# Shaping a nanobody against an NMDAR2C subunit from Moraxellaceae

The target was a Moraxellaceae sequence annotated as the N-methyl-D-aspartate receptor NMDAR2C subunit, possibly a single domain of it.

Target sequence: MIDEQNLQLLERSWRRSFQTYPFSQNQSDSLFTQLLKAYSESQRSYHTLQHLMECLTKFERVFELSDHPREIEVALWFHDAIYDVKGHDNERMSADWAKKSVLDAGGTVDEGNRIYDLIMITQHSALPQTHDEKVLVDIDLSILGESMERFDEYDRQVRQEYAWVADDIFKEKRREVLGGFLARSQIFNSEYFFTHFEHFARENLKRALSQL

Starting nanobody, numbered sequentially along the chain: QVQLQESGGGLVQAGGSLRLSCAASERAFNIAYMGWFRQGPGKEREFAAAITSSGRSTYYADSVKGRFTISRDNDKNTVYLQMNSLKPDDTAVYYCAAFWLRRVIRNNRPDLVAYWGQGTQVTVSS

All structures and binding effects described here were computational predictions, not experimental measurements.

## CDR3 and its neighbors in the other loops

The first candidate was Ala32→Gly/Leu112→Trp. In the starting binder, which served as the reference, Ala32 of CDR1 grazed target Ile2 and Leu7, and Leu112 of CDR3 rested against target Asp29. With these mutations, predicted affinity fell sharply. No reliable binding arrangement emerged, so crowding by tryptophan and loosening of the loop by glycine remained only possible explanations.

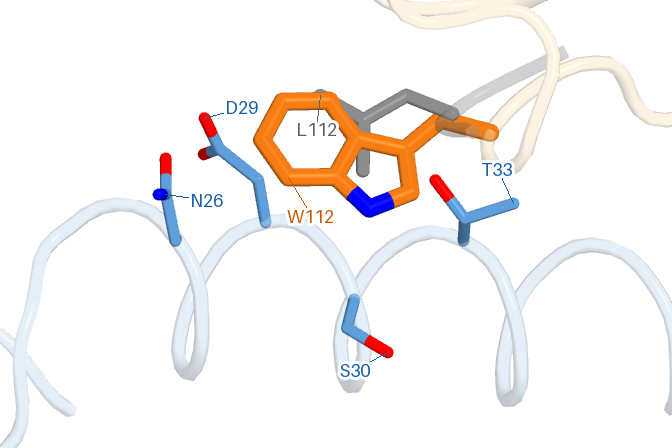
Leu112→Trp near target Asn26, Asp29, Ser30 and Thr33, with the old side chain gray, the new one orange and target residues blue. Each close-up shows one of several predicted models, with close polar atoms joined by dashes; a bond that most other predictions lack is treated as absent in the text.

Trp100→Phe/Arg109→Asp altered CDR3, where Trp100 lay against target Ile2, Leu7, Leu36 and Lys37, and Arg109 hydrogen-bonded to target Asn26. Set against the reference, the computed affinity came out about even, and the reference was retained. Phe100 contacted Ile2, Thr33 and Leu36, while Asp109 only brushed Asn26. A smaller aromatic ring apparently could cover this largely hydrophobic patch, although a new backbone hydrogen bond between binder Asn30 and target Ile2 may have offset losses.

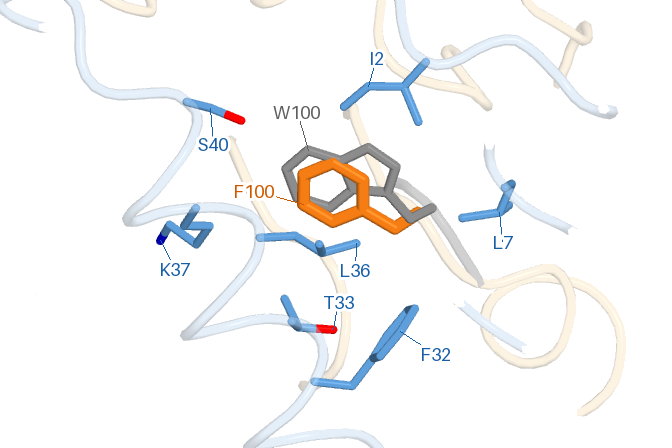
Trp100→Phe among target Ile2, Leu7, Thr33, Leu36 and Lys37.

Trp100→Tyr/Arg109→Leu replaced the same patch-covering ring and the same partner of target Asn26. This candidate was predicted to attach far less firmly, and its position on the target was uncertain. Tyrosine's hydroxyl may have suited the hydrophobic patch poorly, and leucine's side chain could not hydrogen-bond to Asn26.

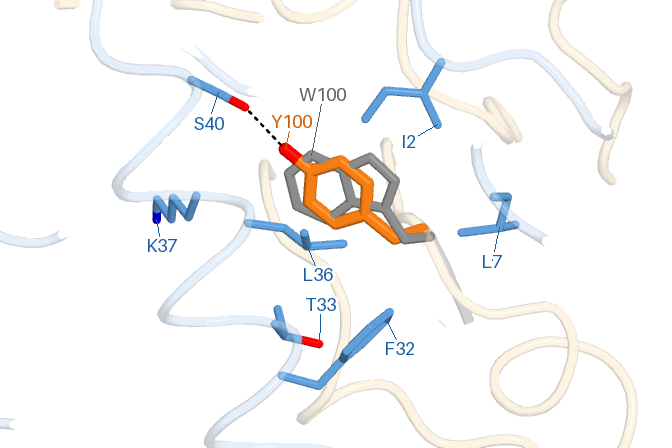
Trp100→Tyr beside target Ile2, Leu7, Leu36 and Lys37.

Arg56→Trp/Leu101→Asn changed a CDR2 residue with no persistent target contact and a CDR3 leucine seated against target Asp29 and Phe32. Modelled affinity dropped steeply. Trp56 found no lasting partner, and Asn101 scarcely reached the leucine's former neighbors. Lost hydrophobic contact with Phe32 was a plausible cause, evidently not offset by a new salt bridge from binder Arg109 to target Asp29.

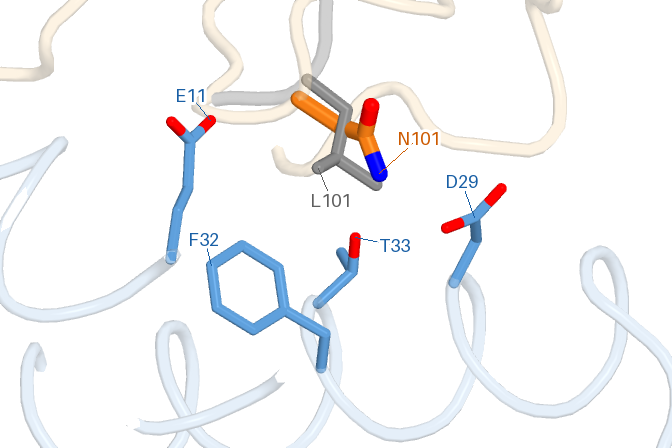
Leu101→Asn near target Asp29, Phe32 and Thr33.

Ala32→Trp/Trp100→Tyr changed neighbors on the same patch: both original residues reached target Ile2 and Leu7, the alanine only lightly. The variant's predicted affinity came out far behind the reference. No dependable complex was obtained. Tryptophan may have overfilled the space at position 32, but Tyr100 could equally have been responsible.

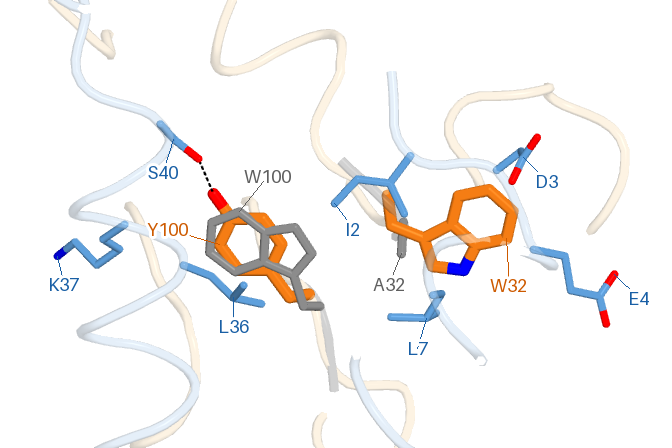
Ala32→Trp/Trp100→Tyr near target Ile2, Glu4, Leu7 and Leu36.

## Around target Asn26 and Asp29

In Arg103→Trp/Arg109→Leu, the first CDR3 arginine had leaned on target Gln25 and formed a salt bridge with Asp29, and the second had bonded to Asn26. Carrying both mutations, the binder was expected to hold much less firmly. Trp103 touched and hydrogen-bonded to Asp29, Leu109 lost steady contact, and binder Trp100 parted from target Ile2. This polar stretch seemed to prefer charged or polar partners over hydrophobic bulk.

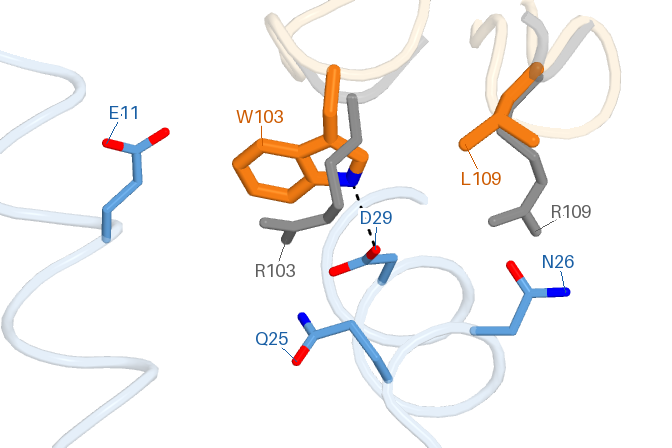
Arg103→Trp/Arg109→Leu with target Gln25, Asn26 and Asp29.

Arg102→Glu/Leu112→Met paired a charge reversal at a CDR3 position lacking steady contact with replacement of the leucine beside target Asp29. Predicted affinity rose, and this candidate became the reference. Glu102 also stayed clear of the target, while flexible Met112 spread across Asn26, Asp29 and Ser30. Binder Ala32 settled against target Leu7 and Ser53 bonded to the Ile2 backbone, although some contacts of binder Arg27 and Trp100 disappeared. Broader packing or altered loop charge might have helped; neither mutation was tested alone.

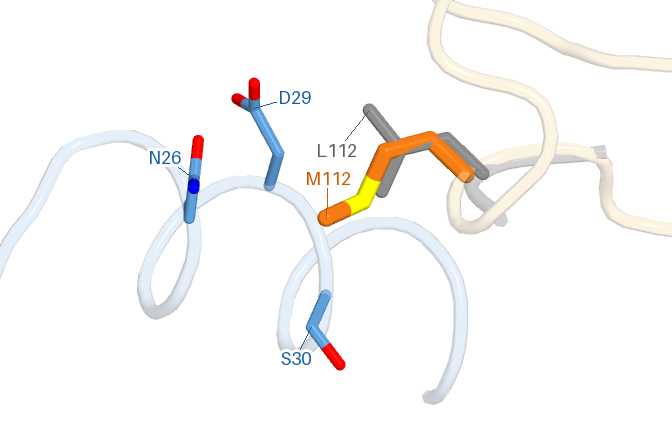
Leu112→Met against target Asn26, Asp29 and Ser30.

Leu101→Ile/Met112→Tyr changed the leucine facing target Asp29 and Phe32, together with the methionine spanning Asn26, Asp29 and Ser30. The computed affinity finished well behind the reference. Ile101 kept the same partners, and Tyr112 hydrogen-bonded to Asn26 but gave up Ser30. The contacts did not explain so large a loss, although a rigid ring or a branch close to the backbone could have strained CDR3.

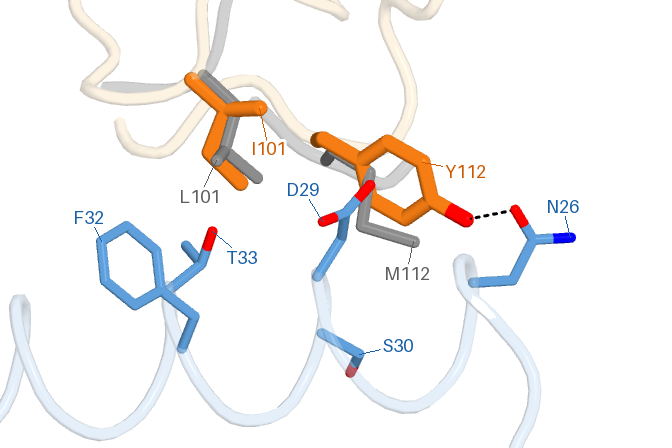
Leu101→Ile/Met112→Tyr beside target Asn26, Asp29, Ser30 and Phe32.

Asn30→Ser/Arg103→Asn shortened a CDR1 residue then touching target Leu49 and the arginine that engaged Gln25 and Asp29. The binder was predicted to attach less firmly. Ser30 merely skimmed the target's first residues, and Asn103 made a hydrogen bond to Asp29. As with tryptophan at position 103, a neutral hydrogen bond seemed a poor substitute for the salt bridge, though losing Leu49 may also have mattered.

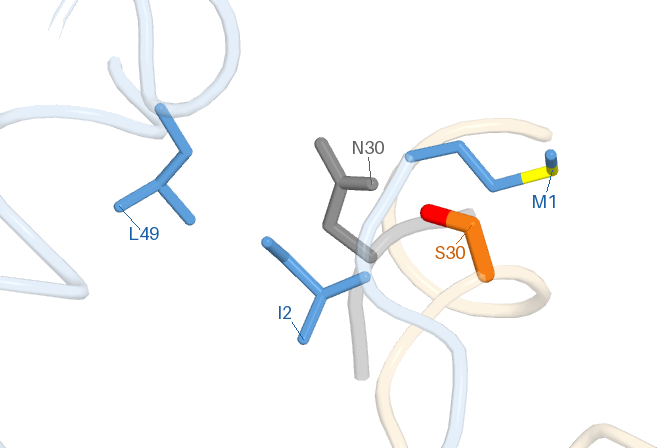
Asn30→Ser near target Met1, Ile2 and Leu49.

## CDR1 and the rim near target Lys37 and Ser42

Arg27→Leu/Ala114→Glu replaced a CDR1 arginine that touched target Ser42 and bonded to its backbone, and a CDR3 alanine that nestled against target Lys37 and held it through a backbone hydrogen bond. Modelled affinity fell greatly. Leu27 still touched Ser42, but Glu114 made only glancing contact with Thr33 and Lys37, and binder Trp100 and Tyr115 both lost Lys37. Despite its complementary charge, glutamate probably disrupted a close fit that needed a small side chain.

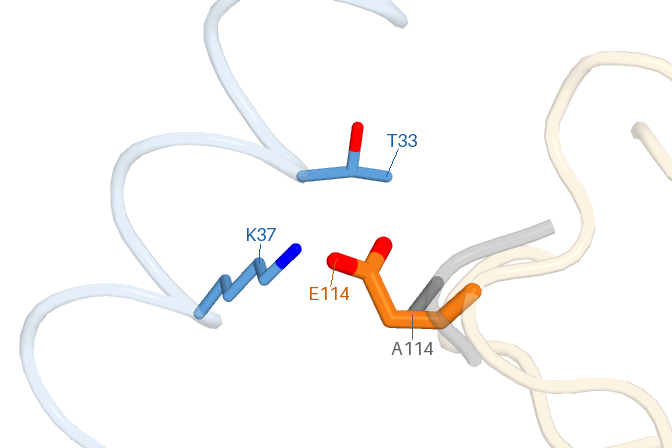
Ala114→Glu beside target Thr33 and Lys37.

Arg27→Pro/Thr52→Ser again removed the arginine at target Ser42 and trimmed a CDR2 threonine that had no steady contact in the reference. This variant came out ahead in predicted affinity and became the reference. Neither new residue engaged the target consistently, but binder Gln1 gained a backbone hydrogen bond with Ser42. Proline may have stiffened CDR1 favorably, though the contacts gave no clear explanation and Ser52 may have contributed.

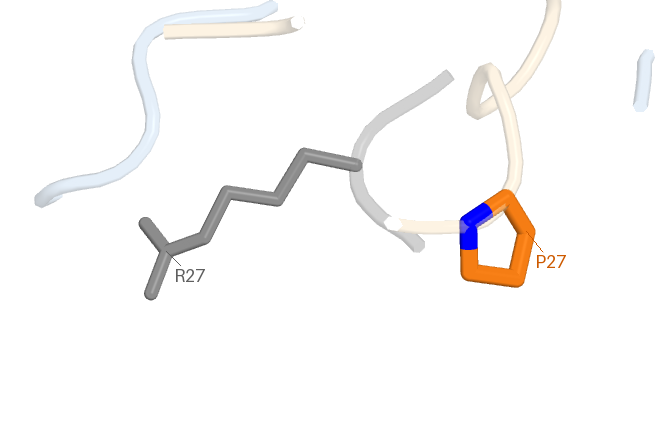
Arg27→Pro, with the old binder laid onto the new pose and no target residue close enough to draw.

Ala28→Gly/Ile31→Tyr altered CDR1, where Ala28 had no lasting contact and Ile31 lightly touched target Met1 and Ile2. The candidate was expected to attach less firmly. Gly28 remained unengaged, Tyr31 reached target Leu49, and binder Ser53 lost its packing against Met1. Added flexibility or bulk may have disturbed the fit at the target's N-terminus.

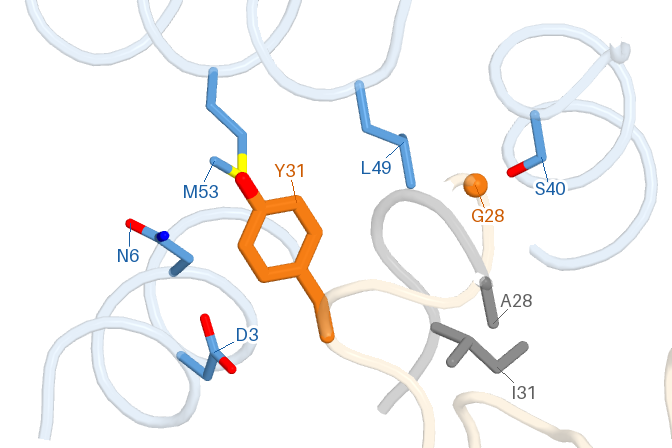
Ala28→Gly/Ile31→Tyr near target Asp3, Asn6 and Leu49, with the old binder laid onto the new pose.

Ala28→Trp/Leu101→Tyr exchanged the same unengaged alanine and the leucine on target Asp29 and Phe32. Predicted affinity declined markedly, and the binder could not be placed with confidence. Together with the asparagine and isoleucine variants, this suggested that position 101 needed leucine's particular shape, although each had carried a second mutation.

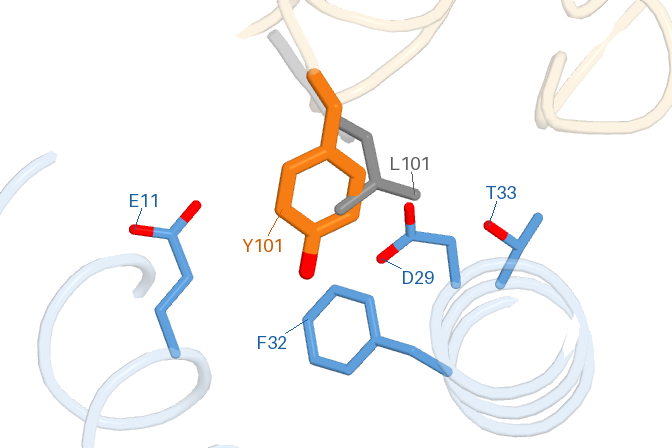
Leu101→Tyr near target Asp29, Phe32 and Thr33.

## The flanks of CDR3 and the target's N-terminus

Arg109→Asn/Met112→Leu changed the CDR3 hydrogen-bond partner of target Asn26 and restored leucine where methionine had covered Asn26, Asp29 and Ser30. The computed affinity came out ahead, making this candidate the reference. Asn109 preserved the Asn26 bond, and Leu112 lay against Asp29 and Ser30. A shorter polar side chain may have made that bond with less loss of freedom. Methionine was evidently not essential at position 112.

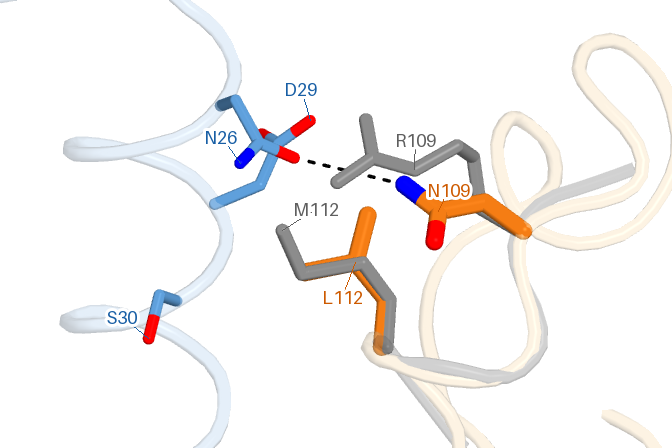
Arg109→Asn/Met112→Leu with target Asn26, Asp29 and Ser30.

In Ala28→Leu/Tyr115→Ser, the CDR1 alanine had just reached target Met1, and the CDR3 tyrosine had lain against target Lys37. The binder was predicted to hold less firmly. Neither replacement maintained contact, although binder Asn30 gained contact with target Leu49. Serine was probably too small to cover the lysine's hydrocarbon chain as the ring had.

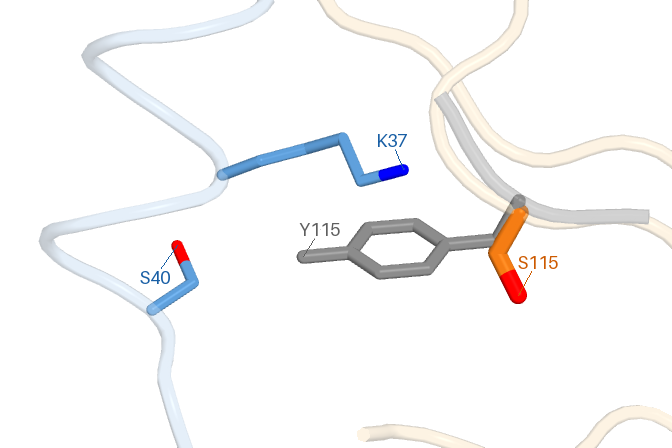
Tyr115→Ser near target Lys37 and Ser40.

Phe29→Tyr/Ala32→Leu changed CDR1, where Phe29 shared a backbone hydrogen bond with target Met1 and Ala32 grazed Ile2 and Leu7. Modelled affinity fell sharply. Leu32 pressed against target Asp3 and Leu7, while Tyr29 lost the Met1 bond. Either enlargement could have displaced the loop from its backbone pairing.

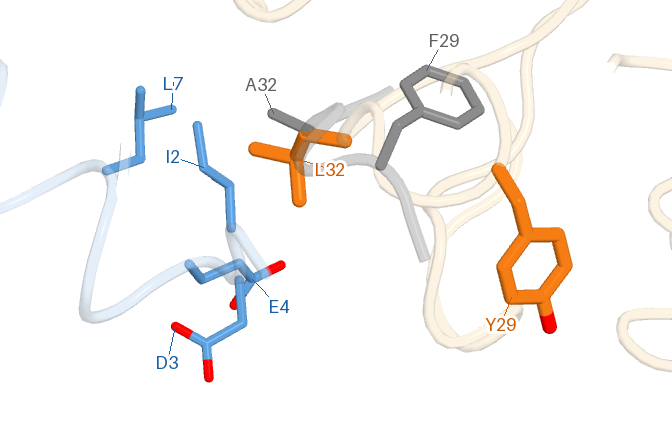
Phe29→Tyr/Ala32→Leu near target Ile2, Asp3, Glu4 and Leu7.

## The assembled interface

The best design overall was Arg27→Pro/Thr52→Ser/Arg102→Glu/Arg109→Asn, with position 112 back at leucine. It had a confidently modelled interface and was predicted to bind far better than the starting nanobody.

Final sequence: QVQLQESGGGLVQAGGSLRLSCAASEPAFNIAYMGWFRQGPGKEREFAAAISSSGRSTYYADSVKGRFTISRDNDKNTVYLQMNSLKPDDTAVYYCAAFWLERVIRNNNPDLVAYWGQGTQVTVSS

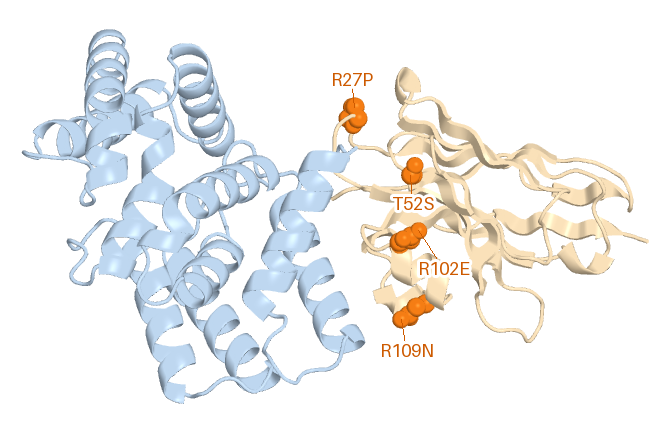
The whole final complex, with the target pale blue, the binder pale orange and side chains differing from the start as orange spheres.

Because mutations came in pairs, the preferences of individual positions remained inferences. The predictions favored preserving the CDR3 core: tryptophan, or perhaps phenylalanine, at position 100 against target Leu36; Leu101 against Asp29 and Phe32; and a positively charged Arg103 paired with Asp29. Around that core they favored a polar residue such as Asn109 for target Asn26, leucine or methionine at 112, and a small Ala114 with an aromatic Tyr115 against Lys37.

At the target's N-terminus, the favored design paired the backbones of binder Phe29 and Ile31 with Met1 and Ile2, supported by binder Ser53 and a salt bridge from binder Arg56 to target Glu4. It retained alanine at positions 28 and 32, and carried Pro27, Ser52 and Glu102 outside the steady contacts.

The predictions argued against replacing Leu101 or Arg103, and against tyrosine at 100, leucine at 109, aromatic rings at 112, glutamate at 114 and added bulk at 28 or 32.